# Mutating a nanobody against a Fluviicoccus FlgJ-related protein

Acidic side chains and aromatic rings sit close together at this site on a putative FlgJ-related protein from Fluviicoccus. Burying the rings is generally favorable, but stripping water from the neighboring carboxylates is costly unless they receive new partners. A binder has to reconcile these demands on one surface.

Target sequence: MICDWPMRPNNSSLATSKPRLLPRLLAVGLSLIAAAAQARPAPPPWAAMGARLQTLNREILADRQRVDAIARQYLSSDDISEDDFNWLKLNAEKYGLEPRQRGDRNFFNALLSRMDVVPPSLALAQGWLEYGWRKPKPTRFPPACAPRCMAGNRTLAPEDMHAWVLTINTEPAGANFRTVRAQLRQQKRPLSGRTLAPALEPLTSEHGRYTARLTTVIRQFKMDRWDP

Starting nanobody (VHH): DVQLVESGGGVVQPGGSLRLSCVASGYPLSLANVGWYRQAPGKEREKVAHISRSGSISYADSAKGRFTISRDESKNTVYLQMNSLRPEDTAAYYCRALGLSYLFLYWGQGTLVTVSS

A model of the two together, with the target as the first chain:
Amino acid sequence: MICDWPMRPNNSSLATSKPRLLPRLLAVGLSLIAAAAQARPAPPPWAAMGARLQTLNREILADRQRVDAIARQYLSSDDISEDDFNWLKLNAEKYGLEPRQRGDRNFFNALLSRMDVVPPSLALAQGWLEYGWRKPKPTRFPPACAPRCMAGNRTLAPEDMHAWVLTINTEPAGANFRTVRAQLRQQKRPLSGRTLAPALEPLTSEHGRYTARLTTVIRQFKMDRWDP
Amino acid sequence: DVQLVESGGGVVQPGGSLRLSCVASGYPLSLANVGWYRQAPGKEREKVAHISRSGSISYADSAKGRFTISRDESKNTVYLQMNSLRPEDTAAYYCRALGLSYLFLYWGQGTLVTVSS
């Protein structure tokens, strides 16, 4: 099961910065107002991961552009360079495409149905439900999360995010997600985590309750601002 | 499991003709895009002629009007008929088969063509 995500999320409440002690000279009637005016919320604990997921999505979109360019050349001339062939073969293997005996147009469509972005809010919300995002501890993150997720107090490495996204894009239980995502693209609709969360249901065991919780967390914490 | 074997190369005088053959095993060439390429000593490999799986044909400018590519499906063979040969045509000639539906790109071993006076 690719979604054998562990475990108990840490119970979380975002701690606010403790107010500084004010000098006695500033305590006369103005200290409480000044302290309140300085209370800015810290960036959310998932902000760095959100930015890394956006970077990964930009790389995937660039790869999609390359596939489109190769497809235009191939469909017009029935030829591609050896470098482009080797690149396509590597990515077909990465995305788990089996050889097909039908039309080369179907090859490009099959690759692009898997080589696509996953809205960052989905990963961020899952991290909340599983780990609470209270602090970066060695915890299990998505089932495709490599041992690096267990390393100290550091944020997940981009490679761990690649594995998580690749699991969604290759596993049989992710086929519904990929189909709905492709439909949204055809309709020129946004690829938002709230819209796509229900399509993750076959990757869960809670008959829609988990994906409803993802949607709630995305909305509650405005995690969709990391989405395209 | 796909193999390509070229034959028909040799030594010929300028103005002569040769017919190269590329015989495939393990895959029907009618379902592949097949090209003839050549590489002269000290030069980069270049495409000479191409026949797509749909039957579309193209030639390099250097070959146009002198060379003819064709396919015989009953023998699983692609031919390059080379007429009016010139010393500049001296090279190793290679067959290449390409198919994205099966994700293959195969080269033959090559056959040598020498055009000398």

All structures and outcomes here came from computational prediction of the interface, and none was measured in a laboratory. Residues are numbered sequentially along each chain, without an antibody numbering scheme. Each variant was compared with its parent, the best design up to that point.

## p.Leu98Arg and p.Leu105Ser

Predicted affinity decreased sharply with p.Leu98Arg and p.Leu105Ser, both in the binder's third binding loop, CDR3. In the parent, both leucines lay against target Phe85, and Leu105 also met target Glu82. The variant could not be placed reliably. Charged and polar replacements probably covered the aromatic ring poorly, although their separate effects were unresolved.

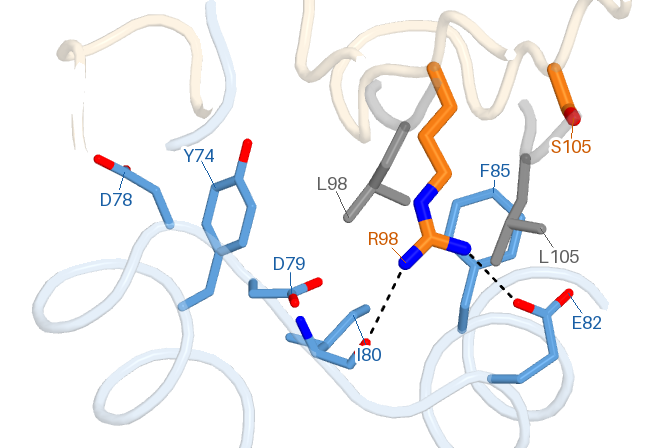
Binder p.Leu98Arg and p.Leu105Ser, with old side chains gray and new ones orange, beside target residues including Glu82 and Phe85 in blue. Only one of the repeated predictions is pictured each time, with dashes for its possible hydrogen bonds; the text follows the consensus of the predictions, so the two can differ.

## p.Arg53Lys and p.Leu100Ile

Combining p.Arg53Lys in CDR2 with p.Leu100Ile in CDR3 increased predicted affinity, and this variant became the parent. Binder Lys53 preserved the salt bridge to target Asp104. Binder Ile100 kept leucine's contacts with target Tyr74, Phe107 and Phe108 but lost those with Phe85, Leu88 and Asp104. Isoleucine branches closer to the backbone and may have suited the aromatic cluster better despite its narrower reach, but neither mutation was tested alone.

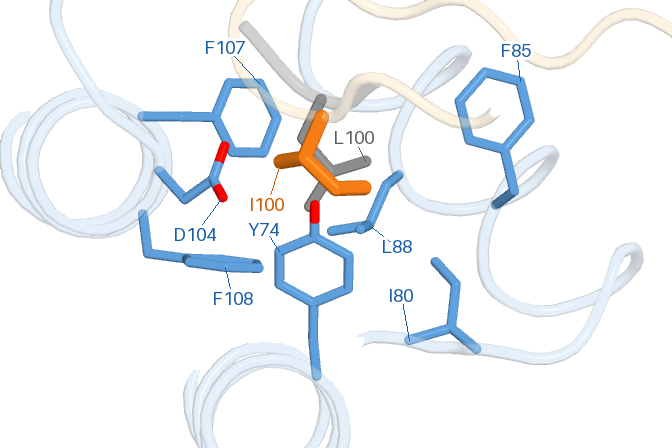
Binder p.Leu100Ile among target residues including Tyr74, Phe85, Phe107 and Phe108.

## p.Ser52Lys and p.Ile100Tyr

With p.Ser52Lys in CDR2 and p.Ile100Tyr in CDR3, predicted affinity decreased greatly. Binder Ser52 had rested against target Asp78, and Ile100 against the target's aromatic cluster. No dependable binding arrangement emerged. Lysine beside an aspartate and tyrosine among rings both sound complementary, but either larger side chain could have crowded its neighbors.

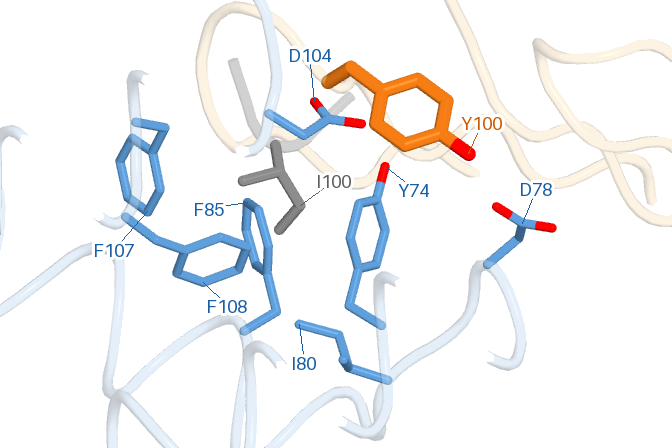
Binder p.Ile100Tyr laid onto the parent's pose, near target Tyr74, Phe107 and Phe108.

## p.Leu105Pro

On its own, p.Leu105Pro in CDR3 caused a large decrease in predicted affinity. The binder's leucine had contacted target Glu82 and Phe85, whereas the proline variant had no trustworthy placement. Proline shortens the side chain's reach, restricts the backbone and removes an amide hydrogen, so lost packing and a distorted loop were both plausible causes.

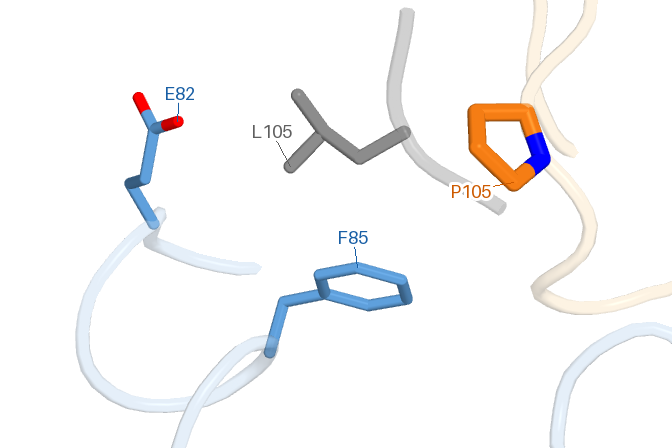
Binder p.Leu105Pro beside target Glu82 and Phe85.

## p.Ser56Gly and p.Ile100Leu

Predicted affinity decreased when p.Ser56Gly in CDR2 accompanied the reversion p.Ile100Leu. Binder position 56 made no consistent target contact in either form. Binder Leu100 regained target Phe85 and Leu88, and binder Leu103 reached target Lys89, so broader contact did not mean improvement. The outcome fitted a preference for isoleucine, though glycine's flexibility could also have contributed.

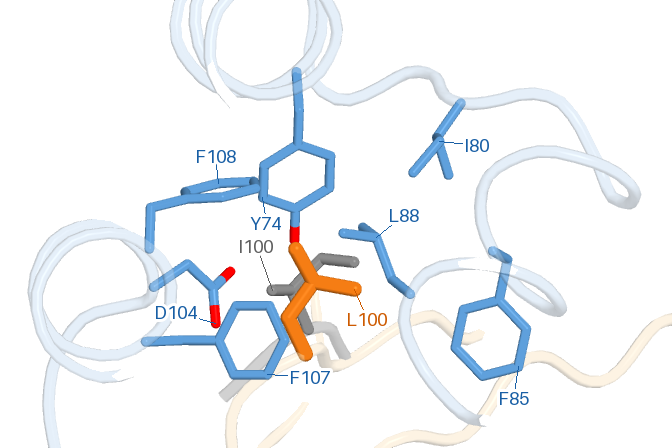
Binder p.Ile100Leu with target Tyr74, Phe85, Leu88, Phe107 and Phe108.

## p.Leu98Phe and p.Ser101Phe

The CDR3 mutations p.Leu98Phe and p.Ser101Phe together decreased predicted affinity steeply. Binder Leu98 had touched target Tyr74, Asp79 and Phe85. Binder Ser101 had lain against target Gly103 while its backbone hydrogen-bonded to target Gln101 and Asp104. The variant's position on the target was uncertain. Such a close backbone approach may have left little room for a ring at 101.

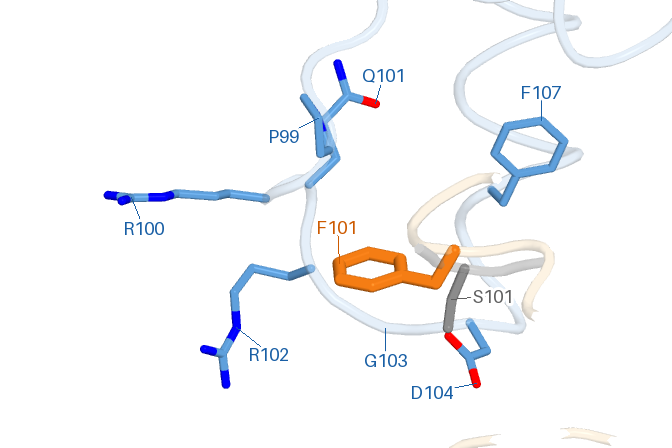
Binder p.Ser101Phe beside the target stretch from Pro99 to Asp104.

## p.Lys53Arg and p.Tyr102Asn

Introducing p.Lys53Arg in CDR2 and p.Tyr102Asn in CDR3 left predicted affinity essentially unchanged, and the parent was kept. Binder Arg53 did not maintain the salt bridge to target Asp104. Binder Asn102 only grazed target Pro99 and Arg100, where tyrosine had leaned on Arg100, while binder Ile100 added contact with target Ile80. The lost interactions may have been minor, or offset by that gain.

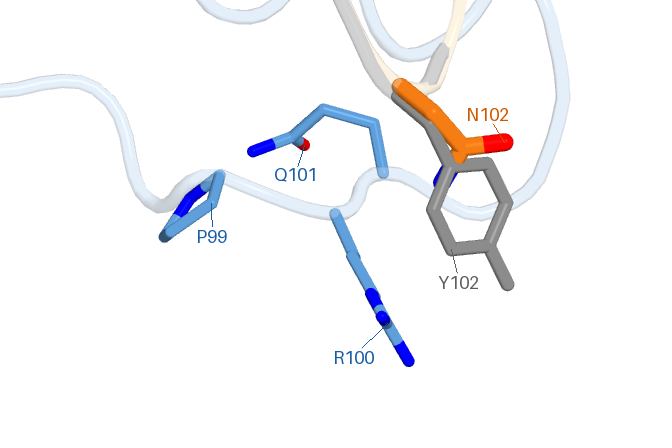
Binder p.Tyr102Asn near target Pro99, Arg100 and Gln101.

## p.Lys53Ser and p.Leu98Phe

Predicted affinity held roughly steady with p.Lys53Ser and p.Leu98Phe, and neither was carried forward. The salt bridge from binder position 53 disappeared again, and binder Phe98 exchanged target Phe85 for Ile80. Binder Arg96 and Trp107 gained hydrogen bonds to the target's Ile80 backbone and Glu82, respectively, while binder Asn33 lost hold of target Asp78. Tolerance of Phe98 here suggested that Phe101 had been the greater problem in the earlier pairing.

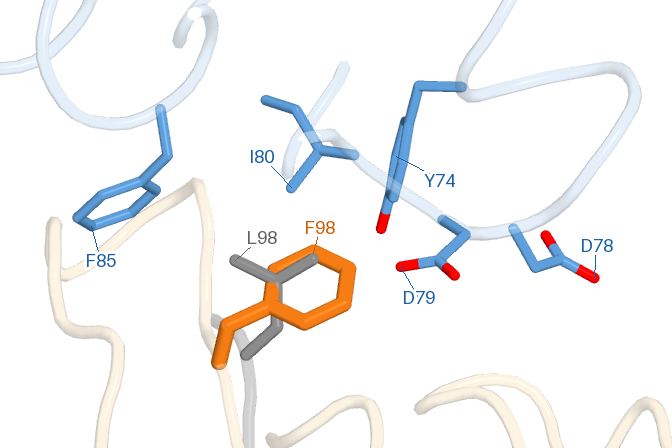
Binder p.Leu98Phe with target Tyr74, Asp79, Ile80 and Phe85.

## p.Leu103Asn and p.Leu105Val

Pairing p.Leu103Asn with p.Leu105Val in CDR3 brought a large decrease in predicted affinity. Binder Leu103 had covered target Phe107, and binder Leu105 had met target Glu82 and Phe85. No reliable complex was obtained. A polar amide and a shorter hydrocarbon probably covered these rings less well, echoing the other variants that replaced Leu105.

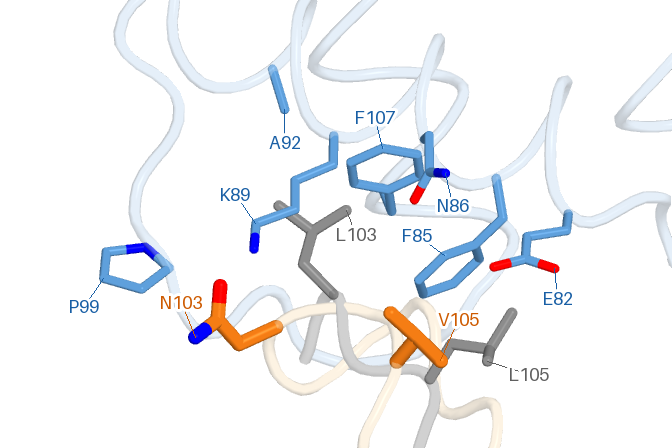
Binder p.Leu103Asn and p.Leu105Val near target Glu82, Phe85, Lys89 and Phe107.

## p.Ser101Asp

The single CDR3 mutation p.Ser101Asp increased predicted affinity and was carried forward. Binder Asp101 retained the backbone hydrogen bonds to target Gln101 and Asp104 and now pressed against Asp104 as well as Gly103. Elsewhere, binder Leu103 reached target Lys89, and binder Trp107 hydrogen-bonded to target Glu82. The new carboxylate lay close to the like charge of target Asp104, so a better overall fit apparently outweighed any repulsion.

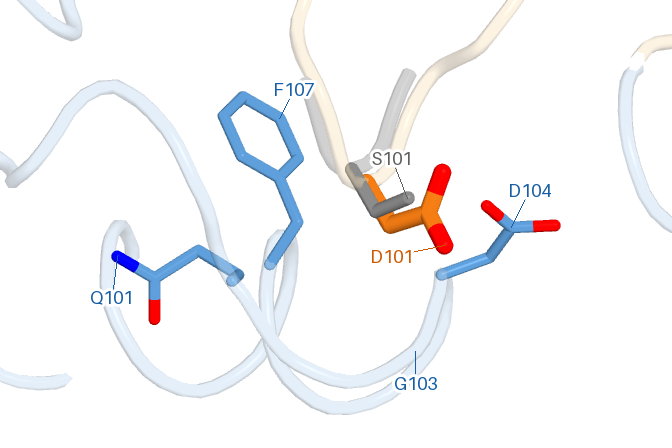
Binder p.Ser101Asp with target Gln101, Gly103, Asp104 and Phe107.

## p.Asn33Thr and p.Tyr102Pro

With p.Asn33Thr in CDR1 and p.Tyr102Pro in CDR3, predicted affinity increased, giving a new parent. Binder Thr33 kept the contacts with target Asp78 but lost the hydrogen bond to Tyr74, and binder Pro102 only brushed target Pro99 and Arg100. Binder His50 gained a hydrogen bond to the target's Ser77 backbone, and binder Leu103 met target Leu88. The close approach of like charges at binder Asp101 vanished, as did the bond from binder Trp107. Proline may have stabilized a useful loop shape, but its contribution was not isolated.

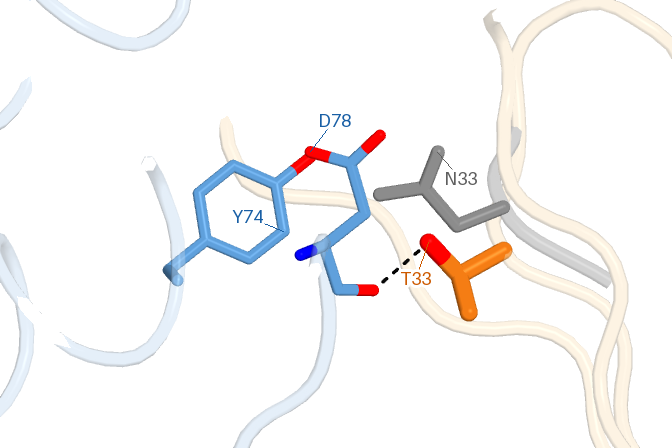
Binder p.Asn33Thr beside target Tyr74 and Asp78.

## p.Ile100Val and p.Phe104Tyr

Together, p.Ile100Val and p.Phe104Tyr in CDR3 decreased predicted affinity. Binder Val100 touched the same target residues as isoleucine, and either ring at binder position 104 merely skimmed target Phe85. Binder Asp101 gained contact with target Arg102 and Phe107, but lost its backbone bond to Asp104 and again approached that residue's charge. Binder Leu98 also lost target Asp79. The smaller valine may have let the loop settle less favorably.

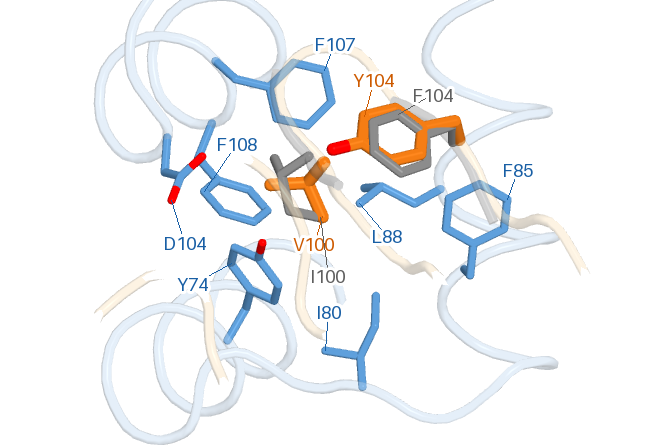
Binder p.Ile100Val and p.Phe104Tyr with target Tyr74, Phe85, Asp104, Phe107 and Phe108.

## p.Arg96Glu and p.Gly99Ala

After p.Arg96Glu and p.Gly99Ala in CDR3, predicted affinity decreased sharply. Binder Arg96 had formed a salt bridge with target Asp79 and a hydrogen bond to the Ile80 backbone, whereas glutamate made no lasting contact. Binder Ala99 only grazed target Tyr74 and Phe85. Binder Thr33 lost target Asp78 and binder His50 lost its bond to target Ser77, although binder Ile100 gained target Phe85. Charge reversal beside the acidic loop was the likeliest explanation.

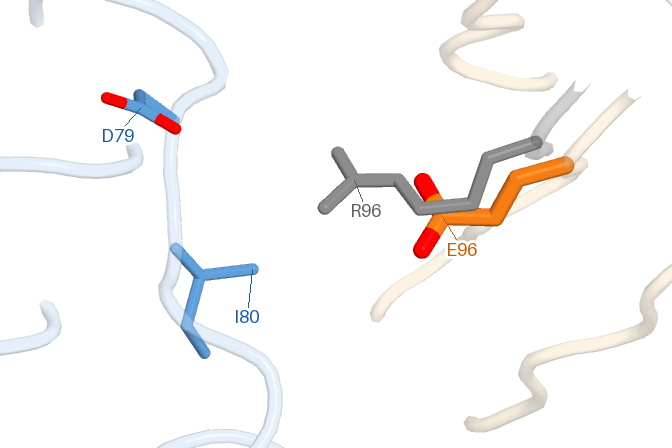
Binder p.Arg96Glu beside target Asp79 and Ile80.

## p.Asp101Asn and p.Phe104Tyr

The variant carrying p.Asp101Asn and p.Phe104Tyr showed a large decrease in predicted affinity. In the parent, binder Asp101 hydrogen-bonded to the backbone of target Gln101, Arg102 and Gly103, while binder Phe104 scarcely met target Phe85. The variant found no convincing placement. A carboxylate can accept bonds from successive backbone amides, which neutral asparagine might do less well. However, Tyr104 appeared only in variants that fared worse and could have shared responsibility.

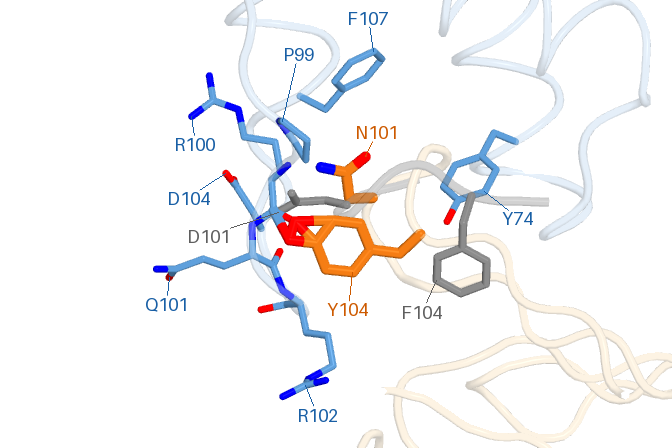
Binder p.Asp101Asn and p.Phe104Tyr near target Arg100, Gln101, Arg102 and Asp104.

## p.Thr33Asn and p.Gly99Ser

The CDR1 reversion p.Thr33Asn, joined by p.Gly99Ser in CDR3, increased predicted affinity, and both were kept. Binder Asn33 recovered the hydrogen bond to target Tyr74 and still touched Asp78, though without bonding to its backbone. Binder Ser99, like glycine, hardly reached target Phe85. Binder Trp107 regained its bond to target Glu82, while binder His50 lost its bond to target Ser77. These exchanges did not clearly explain the gain.

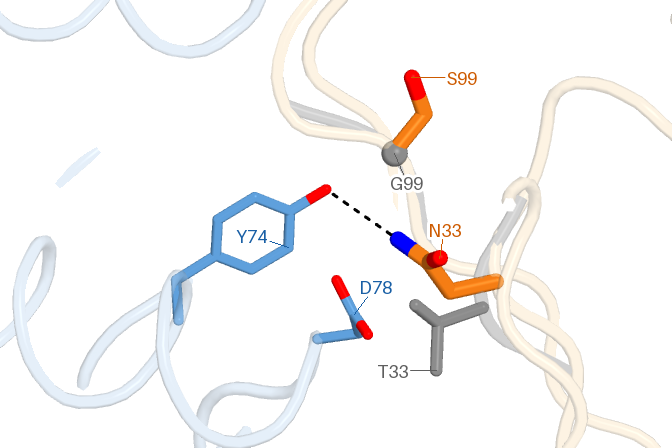
Binder p.Thr33Asn and p.Gly99Ser with target Tyr74 and Asp78.

## The resulting design

That last variant was the best overall, with predicted affinity greatly increased over the start. It carried p.Arg53Lys, p.Gly99Ser, p.Leu100Ile, p.Ser101Asp and p.Tyr102Pro, and its interface was modelled with confidence.

Final sequence: DVQLVESGGGVVQPGGSLRLSCVASGYPLSLANVGWYRQAPGKEREKVAHISKSGSISYADSAKGRFTISRDESKNTVYLQMNSLRPEDTAAYYCRALSIDPLFLYWGQGTLVTVSS

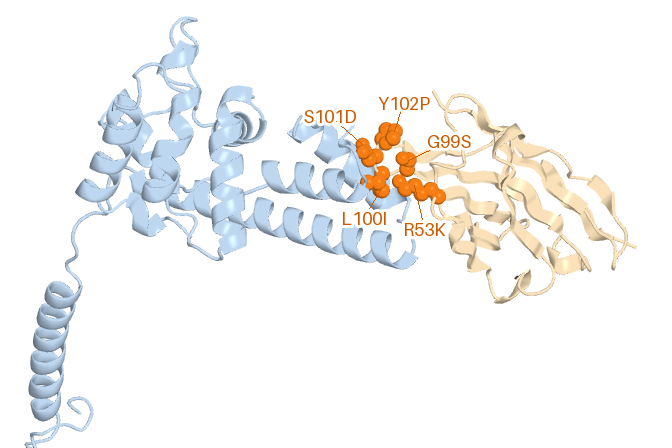
The whole final complex, with the target pale blue, the binder pale orange and side chains that differ from the start as orange spheres.

## What this target wants from a binder

The predictions favored aliphatic CDR3 side chains over the target's rings: isoleucine at binder position 100 against target Tyr74, Phe107 and Phe108, and leucines at 98, 103 and 105 around target Phe85. Binder position 98 also tolerated phenylalanine in one pairing.

Around that core, they favored aspartate at binder position 101, facing the target backbone from Gln101 to Gly103. The best design also kept positive charges at binder Arg96 and framework Lys47 beside target Asp79, although Lys47 was never varied. Binder Asn33, Tyr37 and Trp107 supplied hydrogen bonds to target Tyr74, Asp79 and Glu82, respectively, while binder positions 53 and 102 appeared more permissive.

The clearest thing to avoid was proline at binder position 105. With less certainty, because the mutations came in pairs, the predictions also disfavored polar or shorter replacements for the CDR3 leucines, negative charge at 96, tyrosine at 104, asparagine at 101, and added bulk at 52, 100 or 101.